The starting design is a 122-residue nanobody (VHH), modelled against a largely helical patch on an archease domain-containing protein from Fervidobacterium thailandense. All structures and binding changes here are computed by a model, and none is measured at the bench.

Target sequence: MFKDISHTADLAYEVVCRDGEELLKDVIEIVRTHTEFQEEAVRGKNGAKVQKSKRKCYNKLRNLDNVDEDLLFDIVNEIILIIDTGYFPTKVEGTCVYFESRKAVCRLKALTYHMLTIEKEGDNFRIRMVFDV

Starting nanobody: QVQLQESGGGLVQPGGSLTLSCAASGYTFGPLYDGWFRQAPGKENEGVAAILFLNGGETYADSVKGRFTISRDNAKDTVYLRMNSLKPEDTAIYYCASKGYNDISGSYQMYWGQGTQVTVSS

Predicted structure:
């Protein structure tokens, strides 16, 4: 038996950033680019949407010199998990990501280990990420 | 192929407790995460809780935070949802979910159990 492995579904990104805050801002922008939002069914007193929020802080991103591919894999896939459970990332402050309750369908299924790298280049870091879609 | 089987649902009074179990089989590698979703009559599917396989990070819906606890026994490939202080609003079919790697497609997919009914009423 053989398996057809022809795929065009993967998306590759290269991020150039100076620190973990810039990295996280770029990650949530990549996610937003591939996310389709659904209309909320619940409204607050003055027609404002009811908002629930959560925060996840990634203190190990404060020094990208100490960041490896495993940490990137865990952090990015945790963000995707939080989106899958109904919260969308709306703000980055330091190395903390803030999420707000919002129904969305994200095309990015997972960050993979395929070609996942982080490399220092002068004052910058170059990060290569490939996503299953 | 990954297969998921829920158990532990049932009828319980308000304020009571239940623990749901989800036995998984067929992993070549561990999943990215396991989770619990629920669907009440006339409502859309809602994420309840999830746990990352590698680092154990947990997330919860606001409506269950402080009352429900997710955990995983990696040796048994079993995920648990401990539900305390149950309310009538928790009545739903609860589905185990796992985002795992599918060897045939070469990509990650969400796998779903069949569901287990939880009913909270007097």
């Amino acid at each position: 038996m053989f398996k057809d492995i022809s795929h065009t579904a993967d998306l590759a990104y290269e991020v150039v950033c100076r620190d973990g805050e810039e990295l996280l801002k770029d990650v949530i922008e990549i996610v937003r680019t591939h996310t389709e939002f659904q209309e909320e069914a619940v409204r607050g007193k003055n027609g404002a949407k009811v908002q629930k929020s959560k925060r996840k802080c990634y203190n190990k991103l404060r020094n990208l010199d100490n960041v490896d591919e495993d940490l990137l894999f865990d952090i990015v896939n945790e963000i995707i998990l939080i989106i899958d459970t109904g919260y969308f990332p709306t703000k980055v402050e330091g190395t903390c990501v803030y999420f707000e309750s919002r129904k969305a369908v994200c095309r990015l299924k997972a960050l993979t280990y395929h070609m996942l790298t982080i490399e220092k280049e002068g004052d910058n870091f170059r990060i290569r990420m490939v996503f299953d879609v | 192929q990954v297969q998921l089987q829920e158990s532990g649902g049932g009828l319980v009074q308000p304020g009571g407790s239940l623990t749901l179990s989800c036995a998984a089989s067929g992993y070549t590698f561990g999943p990215l995460y396991d989770g619990w979703f629920r669907q009440a009559p006339g409502k859309e599917n809602e994420g309840v809780a999830a746990i990352l396989f590698l680092n154990g990070g947990e997330t919860y819906a606001d409506s269950v935070k402080g009352r429900f606890t997710i955990s995983r026994d990696n040796a048994k490939d079993t995920v648990y949802l401990r539900m305390n202080s149950l309310k009538p609003e928790d009545t739903a079919i609860y589905y185990c979910a796992s985002k795992g790697y599918n060897d045939i497609s070469g990509s990650y997919q969400m796998y779903w159990g069949q569901g287990t009914q939880v009913t909270v009423s007097s």

Residues are numbered sequentially along each chain, not by an antibody scheme. The nanobody's CDR1 and CDR2 loops lie along the target's helical stretch from F73 to T85. Its framework reaches target residues K52, K54, Y87 and K103, while CDR3 meets K3, D84, K109, A110 and D132. Each candidate adds one nanobody mutation to the best design so far and is compared with that design.

## Candidate 1: Y33W

In CDR1, Y33 rests against the target's L81 and D84 and hydrogen-bonds to D84. What happens with tryptophan here?

Predicted binding is reduced, and the starting design stays. W33 touches both residues but makes no hydrogen bond, which suggests that the tyrosine hydroxyl is a useful partner for the acidic D84.

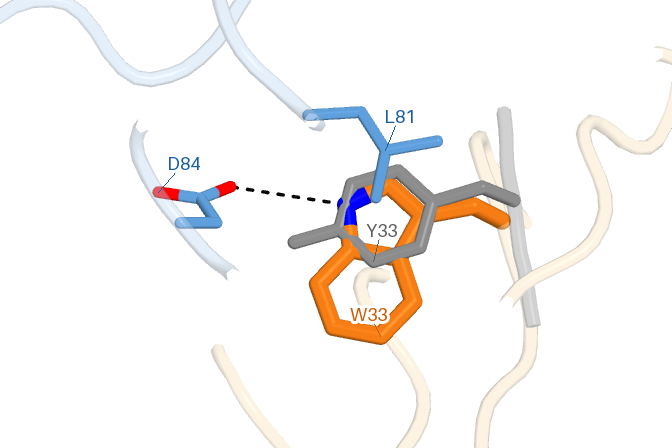
Y33W is shown with L81 and D84, with the old side chain in gray, the new one in orange and target residues in blue. The close-ups each come from a single predicted structure, whose polar contacts are dashed; the text counts only contacts that most of the models share.

## Candidate 2: M110Y

M110, in CDR3, only grazes the target's D84. How does tyrosine fare in its place?

It underperforms badly in silico and is dropped. The model cannot place this nanobody with confidence, so there are no new contacts to read. A rigid ring may not fit where flexible methionine does.

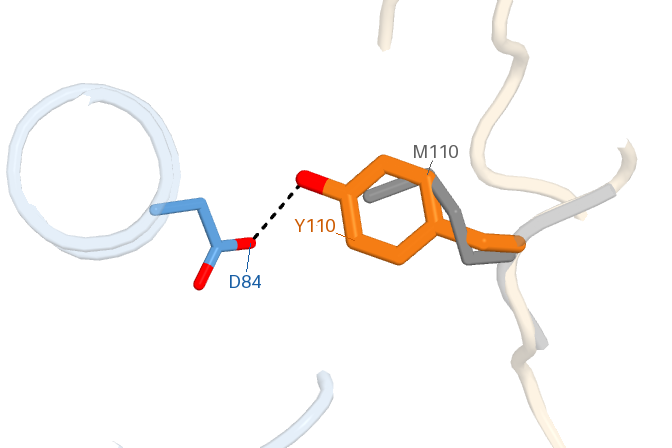
M110Y is shown with the target's D84.

## Candidate 3: L32S

L32, in CDR1, nestles against the target's F73, N77 and A110. What does serine do here?

Predicted affinity falls sharply, no reliable binding arrangement emerges, and leucine stays. Serine is small and polar, so it probably cannot cover the nonpolar surface offered by F73 and A110.

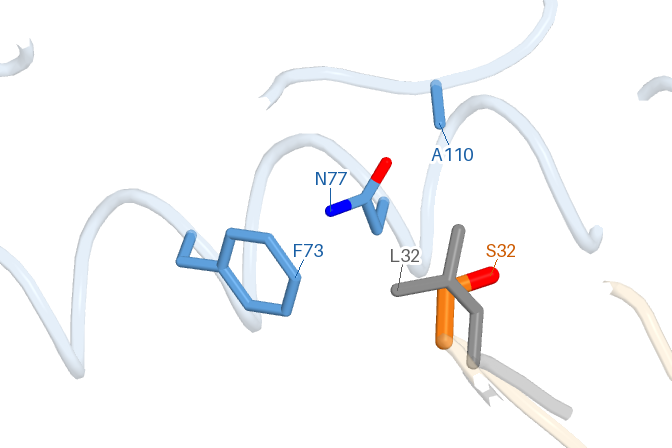
L32S is shown with the target's F73, N77 and A110.

## Candidate 4: I51V

I51, in CDR2, has no consistent contact with the target. Does shortening it to valine matter?

Predicted binding is essentially unchanged, so the mutation is not kept. V51 brushes the target's L81, and nanobody E58 loses a backbone hydrogen bond to target K56. Valine, branched and nonpolar like isoleucine, likely fills the same structural role.

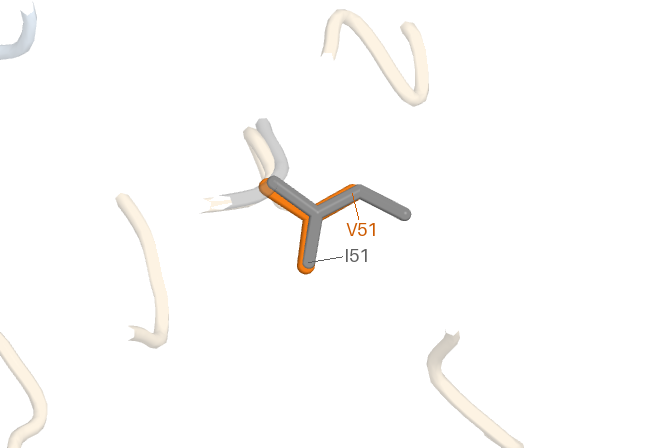
I51V is shown, with no target residue near enough to draw.

## Candidate 5: N55R

N55, in CDR2, sits at the very edge of contact with the target's D74. What follows from making it arginine?

The candidate is expected to be a weaker binder and is set aside. R55 lies against D74 and forms a salt bridge with it, but also comes close to the target's positively charged K60. Repulsion there may outweigh the attraction.

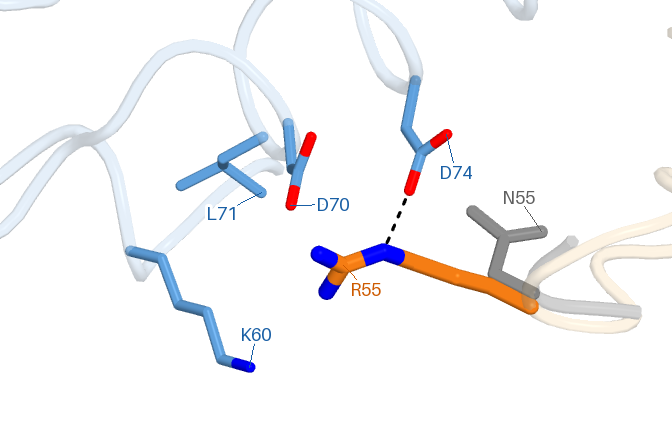
N55R is shown with the target's K60, D70, L71 and D74.

## Candidate 6: I51W

I51 still has no regular partner on the target. What if it becomes tryptophan?

By the model, this candidate is far less likely to bind, and it is discarded. No dependable complex is predicted. Since valine is tolerated, bulk is the likely problem: the large ring may distort the base of CDR2 and displace neighbours that do touch the target.

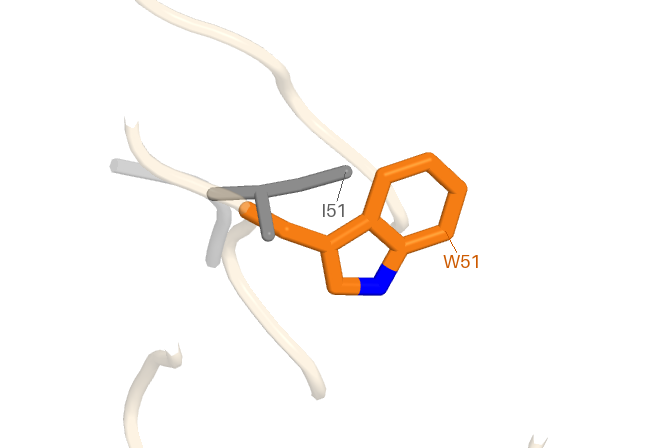
I51W is shown, with no target residue within drawing range.

## Candidate 7: L52M

L52, in CDR2, leans on the target's E78 and L81. How does methionine compare?

It outperforms leucine in silico, and L52M joins the best design so far. M52 keeps both contacts and also reaches N77. Its longer, unbranched side chain probably follows the helix surface more closely while remaining nonpolar enough to suit L81.

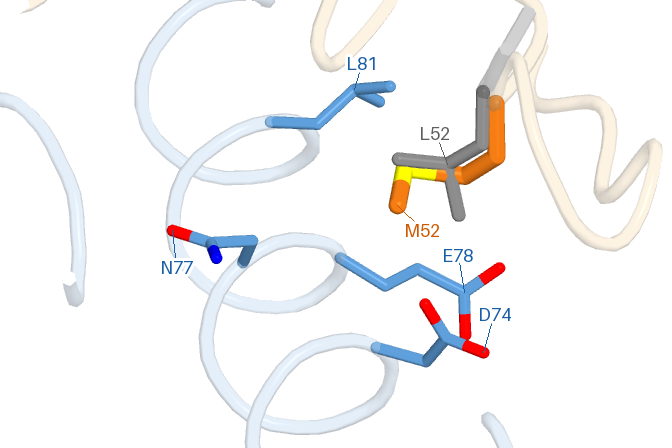
L52M is shown with the target's D74, N77, E78 and L81.

## Candidate 8: Y33W

With M52 in place, Y33 still touches the target's L81 and hydrogen-bonds to D84. How does tryptophan do in this setting?

Predicted affinity falls, so tyrosine remains. W33 now contacts only L81, and nanobody S107 loses touch with target D132. The missing bond to D84 is common to both tryptophan candidates and is a plausible cause.

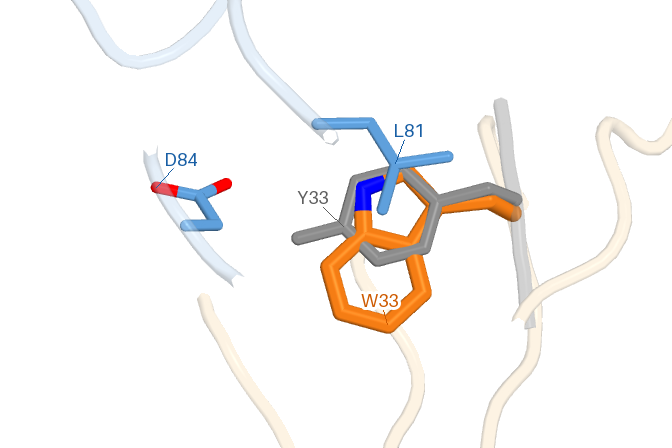
Y33W in the M52 design is shown with the target's L81 and D84.

## Candidate 9: A50V

The small A50, in CDR2, sits against the target's L81. What is the effect of enlarging it to valine?

Predicted binding is greatly reduced, and alanine is retained. V50 touches T85 as well as L81, while nanobody D62 loses contact with target K52. The added bulk may wedge the surfaces apart, so an extra contact need not mean a closer fit.

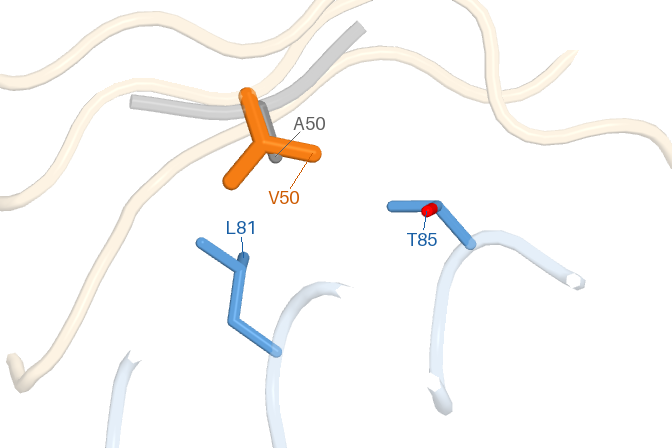
A50V is shown with the target's L81 and T85.

## Candidate 10: L54R

L54, in CDR2, lies against the target's D74 in the best design so far. What does arginine bring?

Predicted affinity rises, and L54R is carried forward alongside L52M. R54 spreads across D70, F73 and D74 and makes a salt bridge with D74. This acidic patch probably prefers a side chain that can bond to it over a purely nonpolar leucine.

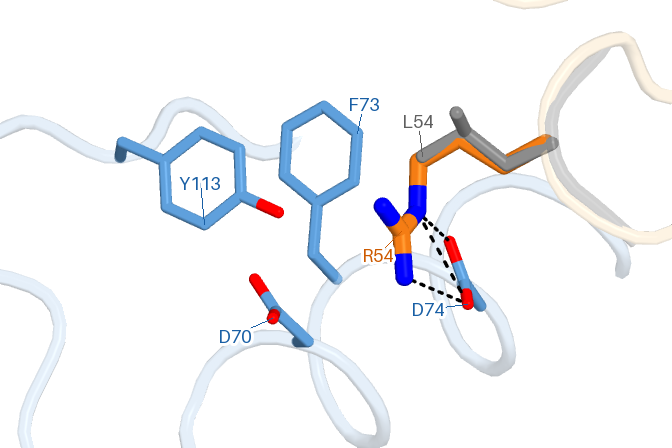
L54R is shown with the target's D70, F73, D74 and Y113.

## Candidate 11: S107T

S107, in CDR3, touches the target's D132. Does threonine change anything?

The two perform about equally in silico, and serine stays. T107 makes the same contact. Both side chains are small and carry a hydroxyl, and the extra methyl group seems neither to help nor to obstruct.

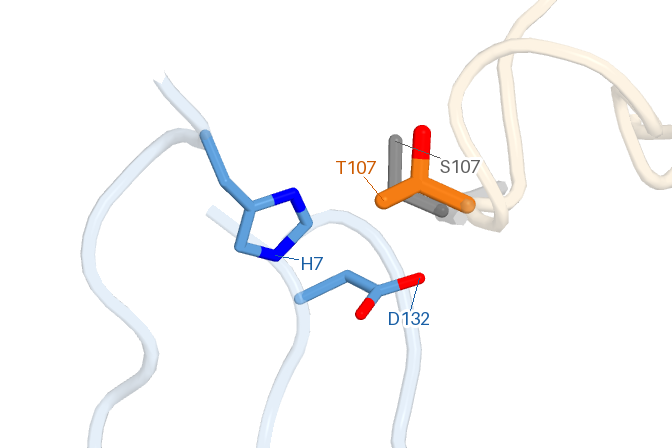
S107T is shown with the target's H7 and D132.

## Candidate 12: Y33L

Y33 meets the target's L81 and D84, hydrogen-bonding to the latter. What happens when leucine replaces it?

A much weaker binder is expected, and the mutation is rejected. L33 keeps L81 but loses D84 entirely, while nanobody T59 trades packing against target K54 for a hydrogen bond to it. Leucine lacks both the ring and the hydroxyl, which may explain why it costs more than tryptophan.

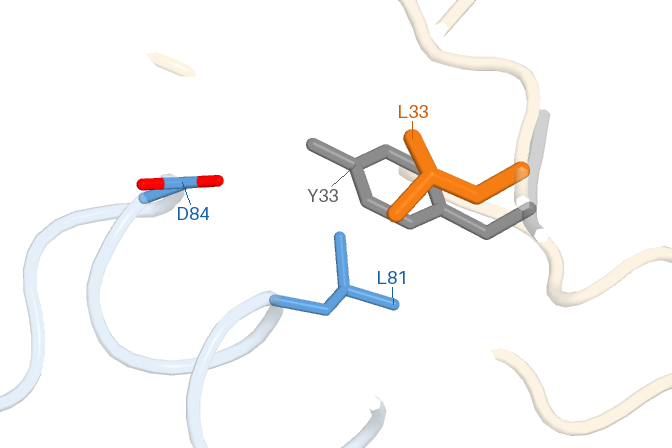
Y33L is shown with the target's L81 and D84.

## Candidate 13: K99T

K99, in CDR3, forms a salt bridge with the target's D84 and a hydrogen bond to the backbone of K109. How does threonine fare?

Predicted affinity drops steeply, so lysine stays. T99 only skims K109, and both bonds are gone. Elsewhere, nanobody F37 and N45 gain contacts, while E44 loses a salt bridge to target K103 and E58 a backbone bond to K56. Short, uncharged threonine probably cannot replace lysine's reach and charge.

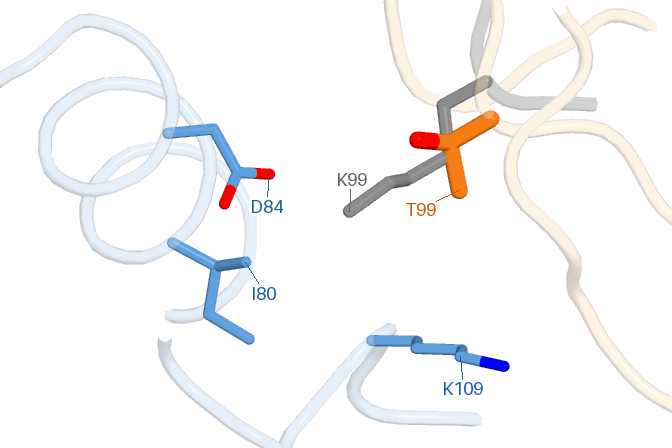
K99T is shown with the target's I80, D84 and K109.

## Candidate 14: L32I

L32 contacts the target's F73, N77 and A110. What comes of swapping it for its isomer, isoleucine?

Predicted binding holds roughly level, and the swap is not adopted. I32 keeps F73 and N77 but misses A110. Nearby, nanobody M52 gains target D74 and R54 loses F73. Together with the serine result, this suggests that nonpolar bulk matters more here than exact shape.

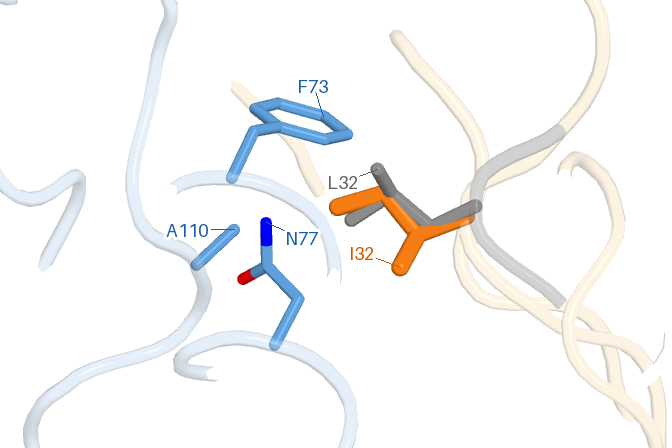
L32I is shown with the target's F73, N77 and A110.

## Candidate 15: I51V

Now flanked by the altered CDR2, I51 just grazes the target's L81. How does valine compare this time?

By the model, it is about as likely to bind, and isoleucine remains. V51 grazes L81 too, and nanobody F37 picks up target D84. Position 51 again appears to support the loop more than to grip the target.

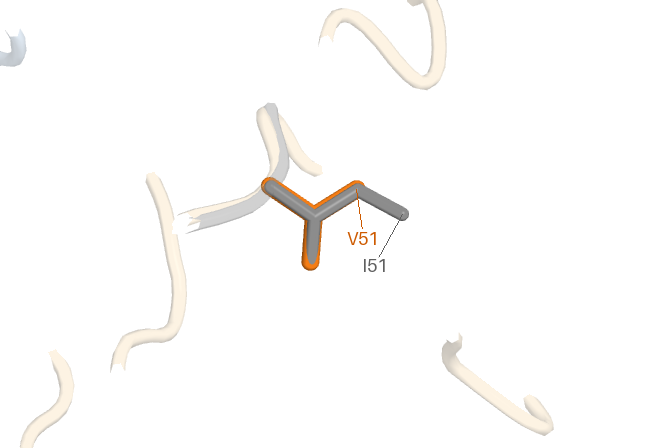
I51V in the M52/R54 design is shown, with no target residue close enough to appear.

## Candidate 16: N55T

N55 makes only glancing contact with the target's D74. What does threonine do there?

Predicted binding is improved, and N55T enters the best design so far. T55 settles against D74. Nanobody F37 also gains target D84, N45 gains a backbone hydrogen bond to K103, and T59 loses contact with K54. Compact, neutral threonine may fit beside D74 without bringing a positive charge near K60, as arginine does.

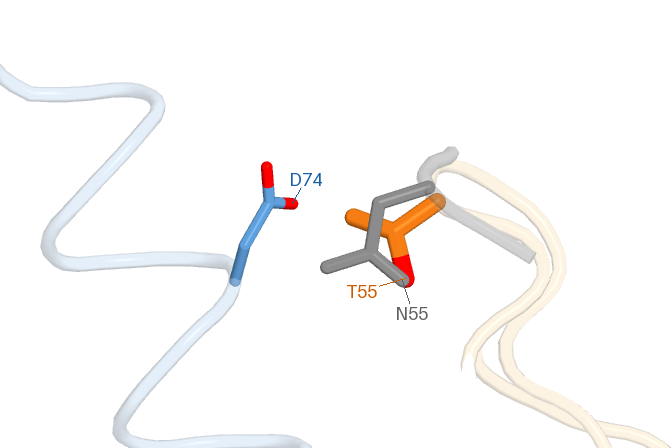
N55T is shown with the target's D74.

## Candidate 17: R54N

R54 spans the target's D70, F73 and D74, with a salt bridge to D74. What happens with asparagine?

Predicted affinity hardly moves, and arginine is kept. N54 gives up the broad packing but hydrogen-bonds to D74, and nanobody T59 regains target K54. A polar partner for D74 therefore seems sufficient, even without a positive charge.

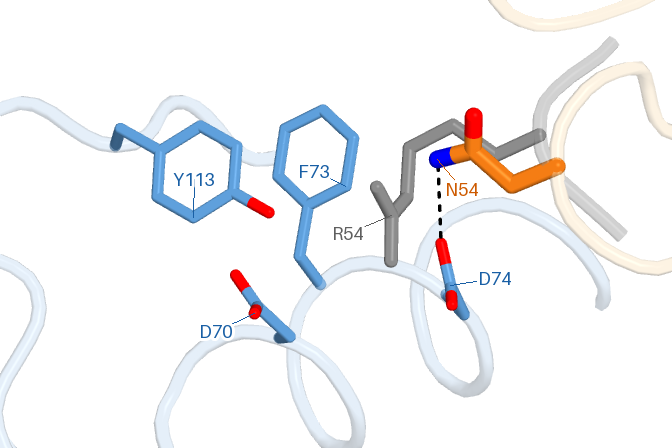
R54N is shown with the target's D70, F73, D74 and Y113.

## Candidate 18: Y33F

Y33 lies against the target's L81 and D84 and donates a hydrogen bond to D84. What if phenylalanine removes only its hydroxyl?

The candidate underperforms in silico and is not kept. F33 touches both residues without the hydrogen bond. Nanobody L32 also loses target A110, T59 loses I82, and D62 loses its salt bridge to K54. This is the most direct sign that the hydroxyl itself contributes.

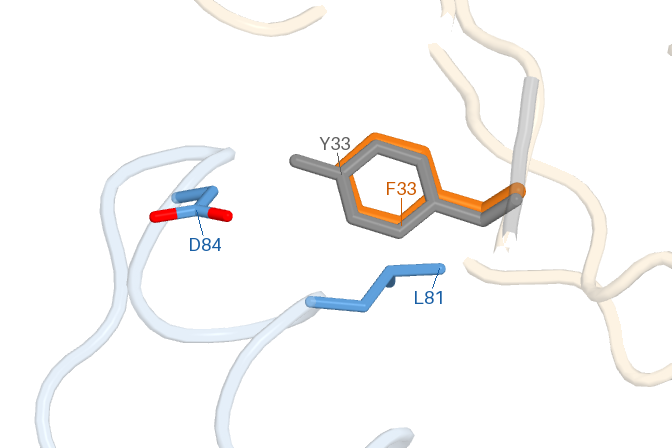
Y33F is shown with the target's L81 and D84.

## The overall best design

The best design carries L52M/L54R/N55T, all in CDR2. Its interface is modelled with confidence, and it is expected to be a much stronger binder than the starting nanobody.

Final nanobody: QVQLQESGGGLVQPGGSLTLSCAASGYTFGPLYDGWFRQAPGKENEGVAAIMFRTGGETYADSVKGRFTISRDNAKDTVYLRMNSLKPEDTAIYYCASKGYNDISGSYQMYWGQGTQVTVSS

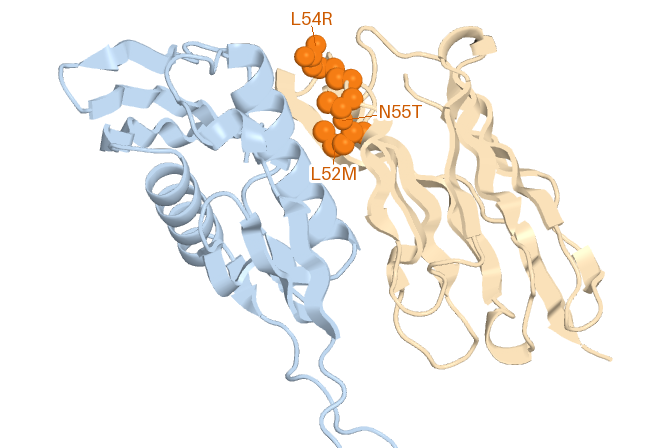
The final complex is shown with the target in pale blue, the nanobody in pale orange and the side chains that differ from the start as orange spheres.

## What this target wants

The predictions favor a binder that follows the target's helical face from D70 to T85. Around D84, they favor tyrosine at nanobody position 33, supplying a ring and a hydroxyl, and lysine at 99, supplying a salt bridge. Along F73, N77, E78 and L81, they favor nonpolar side chains: leucine or isoleucine at 32, methionine at 52 and a small alanine at 50. At D74, they favor a polar partner at 54, either arginine or asparagine, with compact threonine at 55.

Conservative swaps at 51 and 107 make little predicted difference. The changes to avoid, by the model, are losing the bonds to D84, putting a small polar residue at 32, adding bulk at 50, placing large rings at 51 or 110, and putting a positive charge at 55 near the target's K60.